# A minibinder for a glutathione S-transferase family protein

The target was a glutathione S-transferase family protein from Alphaproteobacteria.

Target sequence: MLTLYHGLASTCSKKARLALFEKGVPFESRLLNLQAFEQHAPEYLKLNPNGVVPTLVHDGRPVIESTMIVGYVDDVFADPPLTPRDPFARAEMRLWLKWSDEHAYKAVYVPTWDRLSRPVAQKLSDEELARRLAHVPTAERRSRWEATARQGFTQDEFDAAYAEMTATFDRMEAALADGRDWLAGNYSLADIAIVPFVERIDDLRPDLLDSGKWPGVSAWFARYRERPAFESAFFFEGKDARISAIRKALGLDNP

Starting binder: MEEELSPTKQFVVRMLRKYNRPDNEKIEELIQKILKNDLDDEEVVQEFAELIFGSDSLDDLWSYI

In silico complex, binder last:
């Protein structure tokens, strides 16, 4: 039995959902109630010590880190294959997984948090904010969140994020320059790892793709919108009766 | 005018327009409130979370990364 602990709009959760939907694999959806800080509850921390989503549980055994999760899904469910057979092409795919974690994530973290998290966090009293953060696993992360909520991000931090956006598009454009449809040639985990960040960058800075500077990226993203798994993963509504029952049992769907 | 909208409001309007398929009266109403500058950024994020996620938990937004 597969269970996915995830967030609806989380870029890393979209990566994991996309892999599962591309495989056509049924799973139990557990959307965490982050108002109650369920991602930091002792029982969840046994599954994911970092106190974050996503976490995939397969027959009671947790797999954490979204990039590792998609690799695991591809290993367990062979059809359709999402990893190239050729070892060189597989190395190229894995370089994209690395880029996803080290660069694409940095491109979206600061501007997303600033636009969506900070306006709410800054209105909380110091006591309310501290209470919400009490279960964050380390004092360092708690202090960083508190400082960010009150003081925000520096211009240098925004500039670094925007540089990662253009570096990501530049790298993709170069890879697609030979006319291939997908980042490692055939559709693969490389594309799955990157597309949530391309969607988020486009939401944050629509002027970038609108400029016409990265026509390969624009065409690649347009091809993605035609994939049924993209719709299921990115516009996940939880219409599956099993998902709805699980949400109700966990208190995640409070009317 | 949209030039007066904060980065939060601009981002939320873009997100709402993506989910407004087919046309949804509740989504359209929220877009219009934001464009009229009737809400502050915290109110905008609160209504966005409630409408799009069906959640009365703002903590879903903290996992947006």
């Amino acid at each position: 039995m597969l269970t996915l602990y995830h967030g609806l709009a989380s870029t890393c959760s979209k990566k994991a959902r996309l892999a599962l939907f591309e495989k056509g694999v049924p799973f139990e959806s557990r959307l965490l109630n982050l108002q109650a800080f369920e991602q930091h509850a002792p029982e969840y921390l046994k599954l994911n010590p970092n106190g974050v989503v996503p976490t995939l549980v397969h027959d009671g055994r947790p797999v954490i880190e979204s990039t590792m999760i998609v690799g695991y899904v591809d290993d367990v469910f062979a059809d359709p294959p999402l990893t190239p057979r050729d070892p060189f092409a597989r190395a190229e795919m894995r370089l994209w997984l690395k880029w996803s974690d080290e660069h694409a994530y940095k491109a979206v973290y600061v501007p997303t948090w600033d636009r969506l998290s900070r306006p709410v966090a800054q209105k909380l009293s110091d006591e309310e904010l501290a209470r919400r953060l009490a279960h964050v696993p380390t004092a360092e992360r708690r202090s960083r969140w508190e400082a960010t909520a009150r003081q925000g991000f520096t211009q240098d931090e925004f500039d670094a994020a925007y540089a990662e956006m253009t570096a990501t598009f530049d790298r993709m454009e170069a890879a697609l320059a030979d006319g291939r449809d997908w980042l490692a040639g055939n559709y693969s985990l490389a594309d799955i790892a990157i597309v949530p960040f391309v969607e988020r960058i486009d939401d944050l800075r629509p002027d970038l793709l609108d400029s016409g500077k990265w026509p390969g990226v624009s065409a690649w993203f347009a091809r993605y919108r035609e994939r049924p798994a993209f719709e299921s993963a990115f516009f996940f509504e939880g219409k599956d009766a099993r998902i709805s029952a699980i949400r109700k049992a966990l208190g995640l769907d409070n009317p | 005018m949209e030039e007066e909208l904060s980065p939060t409001k601009q981002f939320v309007v873009r997100m709402l327009r993506k989910y407004n398929r087919p046309d949804n009266e509740k989504i359209e109403e929220l877009i219009q409130k934001i464009l009229k500058n009737d809400l502050d950024d915290e109110e905008v994020v609160q209504e966005f979370a409630e409408l799009i996620f069906g959640s009365d938990s703002l903590d879903d937004l903290w996992s947006y990364i």

All structures, and the effects of all sequence changes, were predicted by computation rather than measured.

## The first helix and the C-terminal loop

Changing T to Y at position 8 brought a large predicted loss of binding. In the binder's first helix, T8 had rested against target R115 and hydrogen-bonded to its backbone. With tyrosine, the binder could not be placed reliably, perhaps because the bulky ring did not fit where threonine had. The starting design remained the baseline.

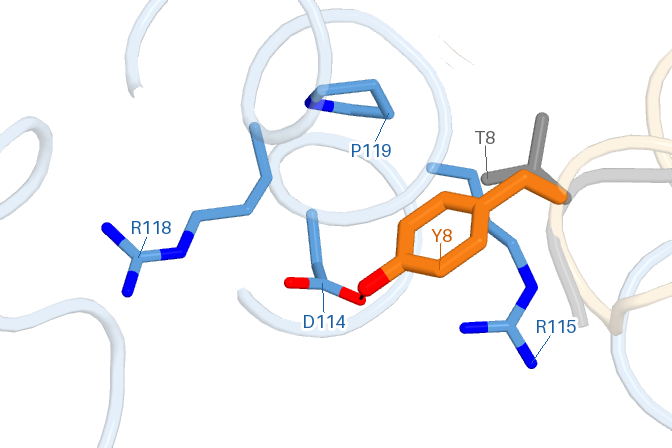
T to Y at position 8, with the old side chain gray, the new one orange, and target D114, R115, R118 and P119 blue. Each close-up shows one of several predicted models, with close polar atoms joined by dashes; a bond that most other predictions lack is treated as absent in the text.

The candidate combining P to E at position 22, E to A at position 42 and Y to W at position 64 was predicted to bind better than the baseline. Position 22 made no lasting target contact either way. In helix 3, A42 kept target P119 and K123 but gave up V120. In the C-terminal loop, W64 retained target A9, L116 and a backbone hydrogen bond to R200, while its packing moved from R200 to T112. Binder I65 gained a backbone hydrogen bond to target S10 and lost contact with W113. The larger ring may have filled its site better, but no change was tested alone. All three entered the baseline.

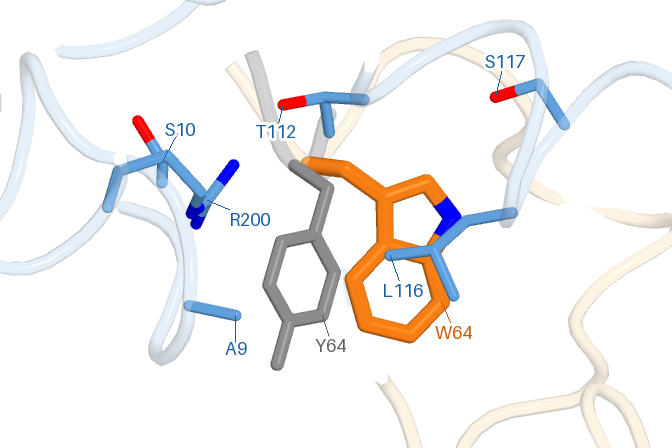
Y to W at position 64, among target A9, T112, L116 and R200.

Introducing D to A at position 60 had no clear effect on predicted binding. Binder D60 had no steady partner, and alanine only grazed target L34, suggesting that the carboxylate contributed little at this stage. D60 stayed.

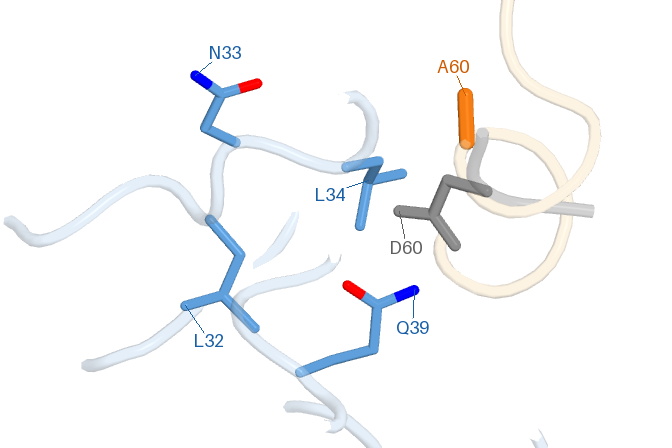
D to A at position 60, near target N33, L34 and Q39.

## Helix 3 and the loop that follows it

Next came E to I at position 50, and the candidate was modelled to bind about as tightly as the baseline. Neither residue engaged the target from this spot in helix 3, so the added hydrophobic surface had no target partner. Binder W62 picked up target V136, but the change was not kept.

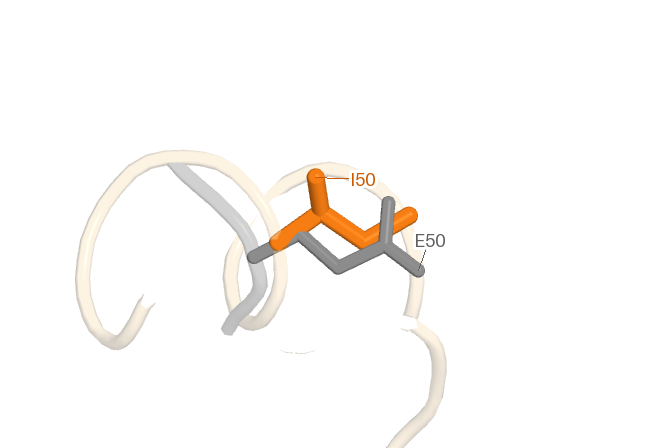
E to I at position 50, with no target residue near enough to draw.

With L to S at position 61, predicted binding became neither tighter nor weaker. Binder L61 had lain against target W145 and made a backbone hydrogen bond to S117. Serine only brushed these and W113, and binder D59 lost its salt bridge to target R132. The contacts did not explain why this cost so little. L61 stayed.

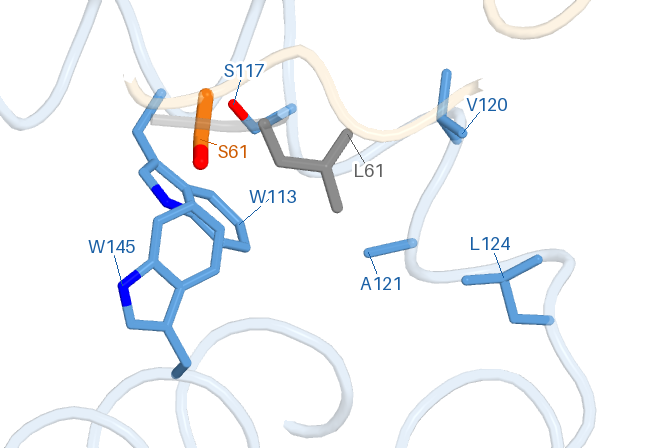
L to S at position 61, near target W113, S117 and W145.

Changing A to D at position 42 left predicted binding about the same. Aspartate kept target P119 and K123, added V120 and formed a salt bridge with K123, while binder I65 lost its hydrogen bond to target S10. Pairing charges means stripping water from them, which may have offset the gain. A42 was retained.

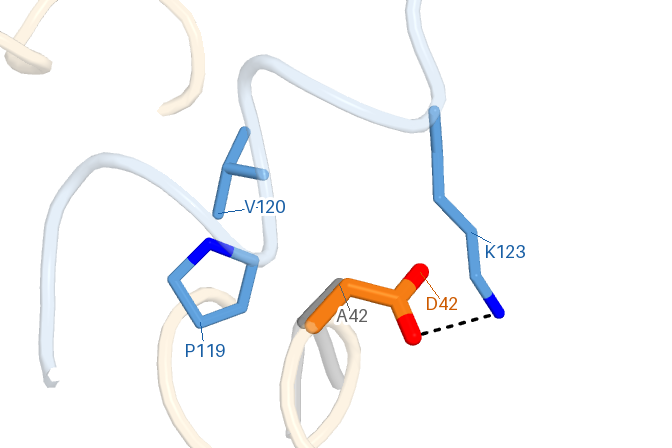
A to D at position 42, beside target P119, V120 and K123.

The candidate with L to M at position 61 looked no better or worse in the prediction. Flexible, hydrophobic methionine kept target W145 and reached A121, but the backbone hydrogen bond to S117 disappeared. Together with serine, this suggested a tolerant position. The baseline stood.

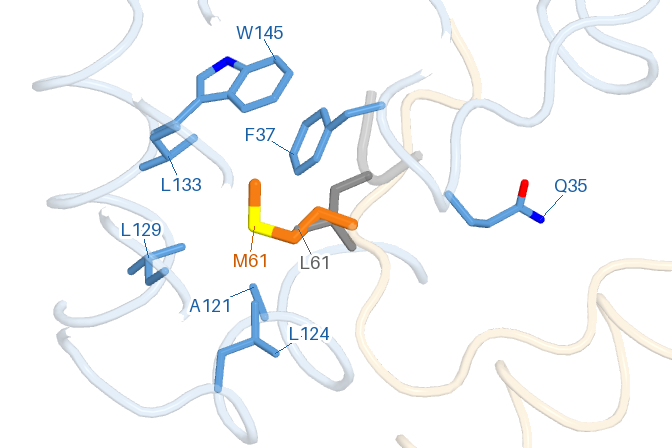
L to M at position 61, near target A121, L124 and W145.

Introducing G to R at position 54 made little difference to expected binding. Neither residue held a target contact from this loop position, so the new charge found no steady partner there. Binder D60 and W62 gained contacts with target L34 and L133, respectively, without evident benefit. G54 stayed.

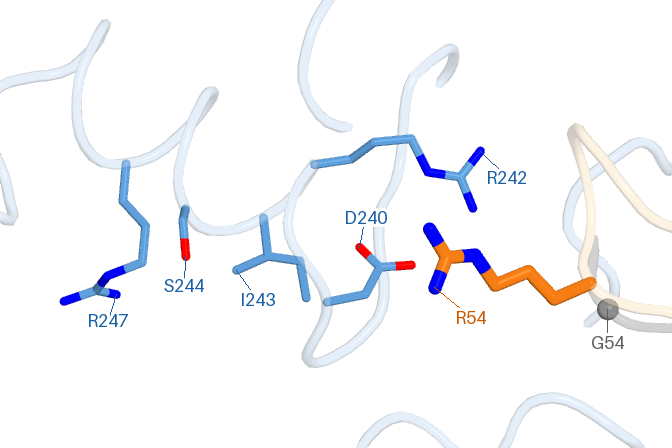
G to R at position 54, with target D240, R242 and R247.

The next change was D to L at position 41, and the candidate was predicted to bind far more loosely. In helix 3, D41 had leaned on target P119; with leucine, no reliable arrangement of the complex emerged. That contact alone did not explain such a loss, although aspartate may have stabilized the start of its helix or suited the nearby positive charge of target R115. D41 stayed.

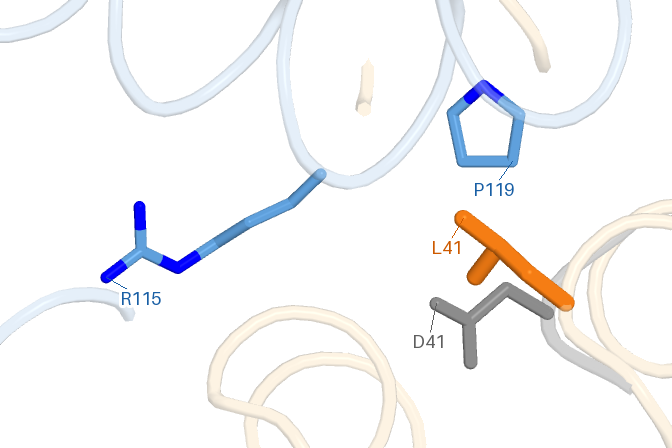
D to L at position 41, laid onto the earlier design's pose beside target R115 and P119.

## The loop near target Q35 and R132, and the flanking helices

Once E to F at position 50, D to H at position 59 and L to G at position 61 were introduced, modelled binding was about unchanged, although the binder shifted. Position 50 still had no steady partner. H59 exchanged target F37 and the R132 salt bridge for contacts with Q35 and V120. G61 kept its backbone hydrogen bond to target S117, which needs no side chain, but lost W145. Binder D60 now touched and hydrogen-bonded to that tryptophan, possibly compensating. None of these changes was kept.

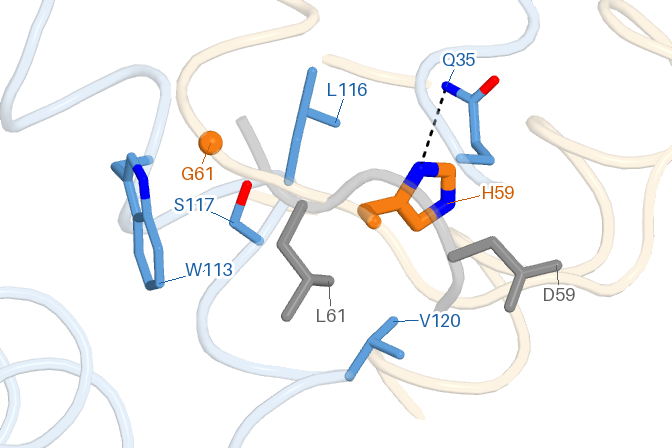
D to H at position 59 and L to G at position 61, with the old binder laid onto the new pose near target Q35, S117 and V120.

Changing D to E at position 59 improved predicted binding. Glutamate preserved the contact with target F37 and the salt bridge to R132, added packing against A36 and R132, and formed a backbone-to-backbone hydrogen bond with Q35. Binder D60 also paired with the Q35 backbone and met F37, while binder S55 reached Q35; binder I65 lost its bond to target S10. The extra methylene probably let the charge reach R132 while the loop settled against the target. This candidate became the baseline.

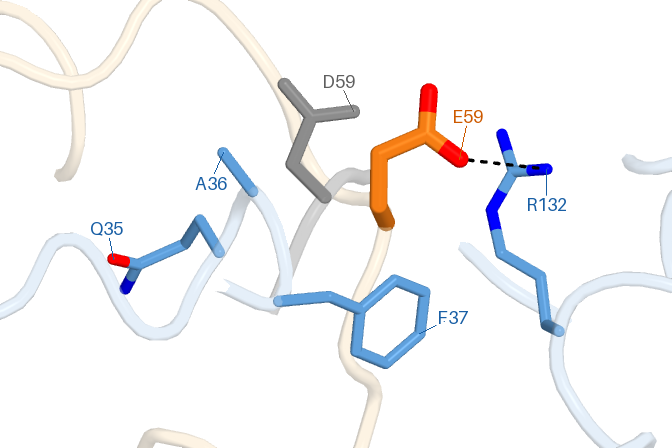
D to E at position 59, among target Q35, A36, F37 and R132.

The candidate with F to N at position 11, L to V at position 58 and L to F at position 61 looked like a far worse binder in the prediction. Binder F11 had spanned target R115, L116, R200, D203 and L204, whereas small, polar asparagine held only R115, with a hydrogen bond. Shorter V58 lost target Q35 and V120. F61 reached target L129 but lost R132 and the backbone bond to W113. The binder shifted, and its R14 lost salt bridges to target D202 and D203. Removing the ring at position 11 was a plausible cause, though it was not isolated. The baseline stood.

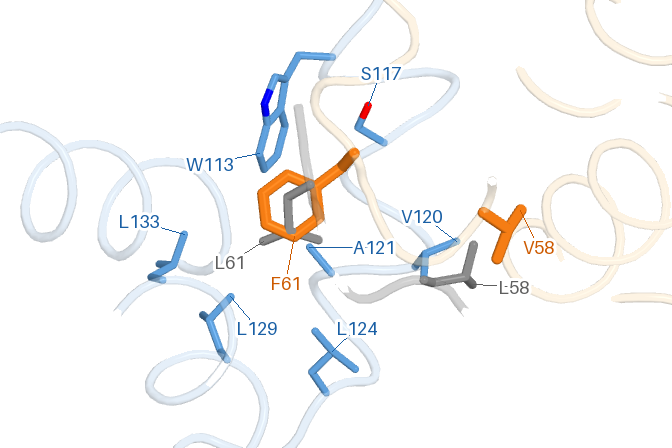
L to F at position 61 and L to V at position 58, near target W113, S117, V120 and L129.

Introduced together, L to T at position 58, E to Q at position 59 and L to I at position 61 impaired predicted binding. T58 lost target Q35 and scarcely reached V120. Uncharged Q59 still touched target R132 but lost the salt bridge, the Q35 backbone bond and packing with A36 and F37. I61 lost its backbone bonds and touched only target S117. Binder D60 let go of the target's Q35 backbone and F37, and binder W62 lost its hydrogen bond to target Y109. New backbone bonds from binder S63 and I65 to the target's S10–C12 stretch apparently could not compensate. The changes were dropped.

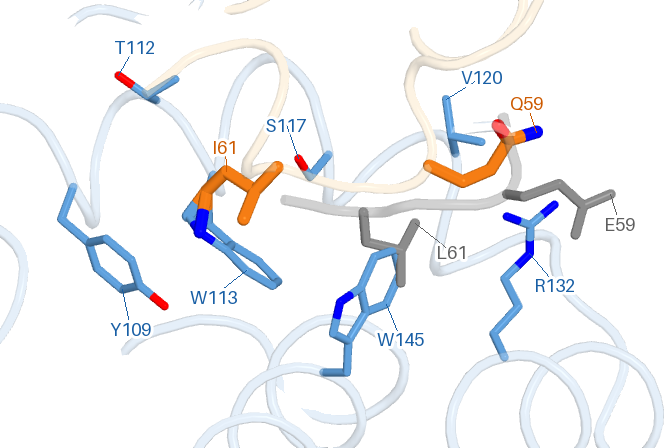
L to I at position 61 and E to Q at position 59, near target W113, S117 and R132.

Next were D to T at position 41, A to E at position 42 and W to Y at position 62, giving a far looser predicted binder. T41 kept target P119, and E42 added P119 and V120 to its K123 contact. Binder W62 had nestled among target Y109, W113, L133, H135, V136 and W145, but tyrosine met only R141. The pose moved, and binder R14 again lost its salt bridges, despite new contacts elsewhere. Vacating the tryptophan's largely hydrophobic pocket probably mattered, although the other changes may have contributed. None was kept.

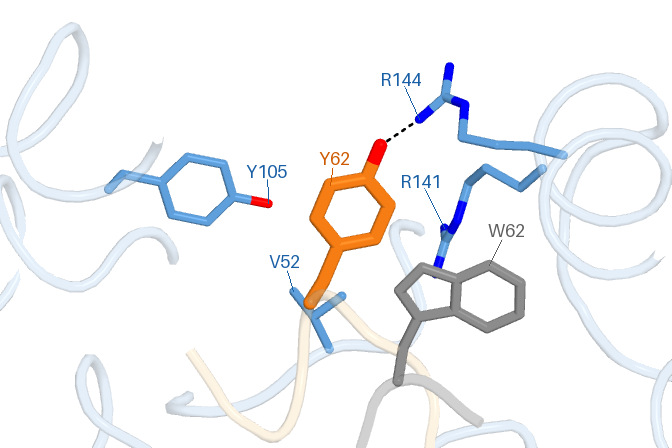
W to Y at position 62, with the old binder laid onto the new pose near target Y105, R141 and R144.

Once A to D at position 42 was introduced into the baseline carrying E59, predicted binding weakened. Alanine had touched only target K123; aspartate again formed a salt bridge with it and contacted P119 and V120. This time the binder shifted, and its E59 lost target F37 and R132, salt bridge included. A previously neutral change thus seemed to disturb the loop's newer contacts. A42 stayed.

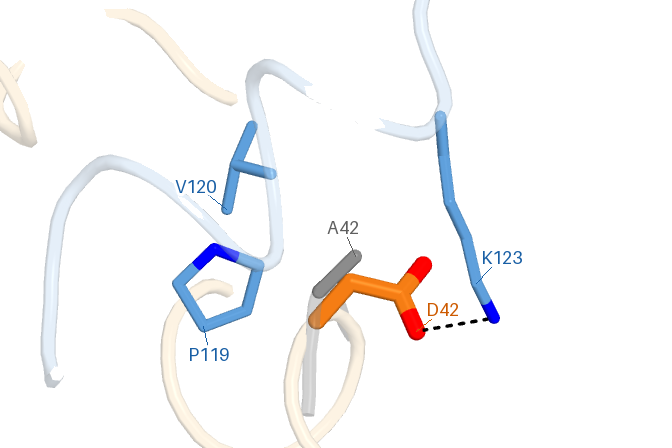
A to D at position 42, with target P119, V120 and K123.

## The whole interface

The best design carried P to E at position 22, E to A at position 42, D to E at position 59 and Y to W at position 64. It was predicted to bind far better than the start, with a confidently modelled interface.

Final sequence: MEEELSPTKQFVVRMLRKYNREDNEKIEELIQKILKNDLDDAEVVQEFAELIFGSDSLEDLWSWI

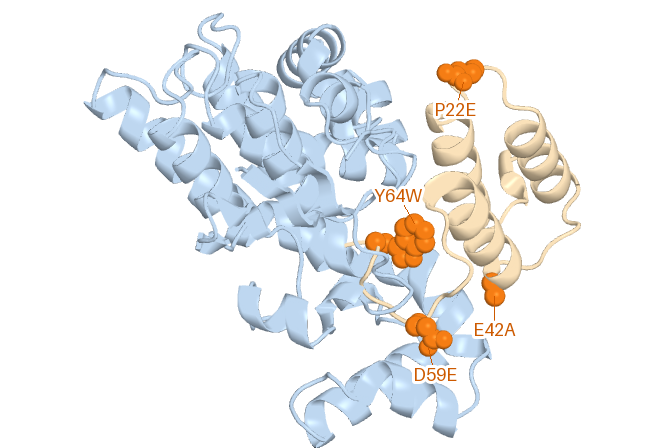
The final complex, with the target pale blue, the binder pale orange and side chains that differ from the start as orange spheres.

In the binder's first helix, the predictions favored small, hydrogen-bonding T8 against target R115, aromatic F11 against L116 and L204, and positive R14 and K18 facing the target's acidic E199, D202 and D203. In helix 3, they favored aspartate at position 41 and alanine at 42. In the loop, they favored long, acidic E59 for target R132, along with large hydrophobic side chains at binder positions 58, 62, 64 and 65. Of these preferences, only those at 8, 41, 42 and 59 were tested singly; the rest were inferred from contacts or combined changes.

The predictions argued against a bulky ring at position 8, leucine at 41, and combinations that removed F11, E59 or W62. They gave no reward for changes at the non-contacting positions 50 and 54, or for a new salt bridge that came at the expense of contacts elsewhere.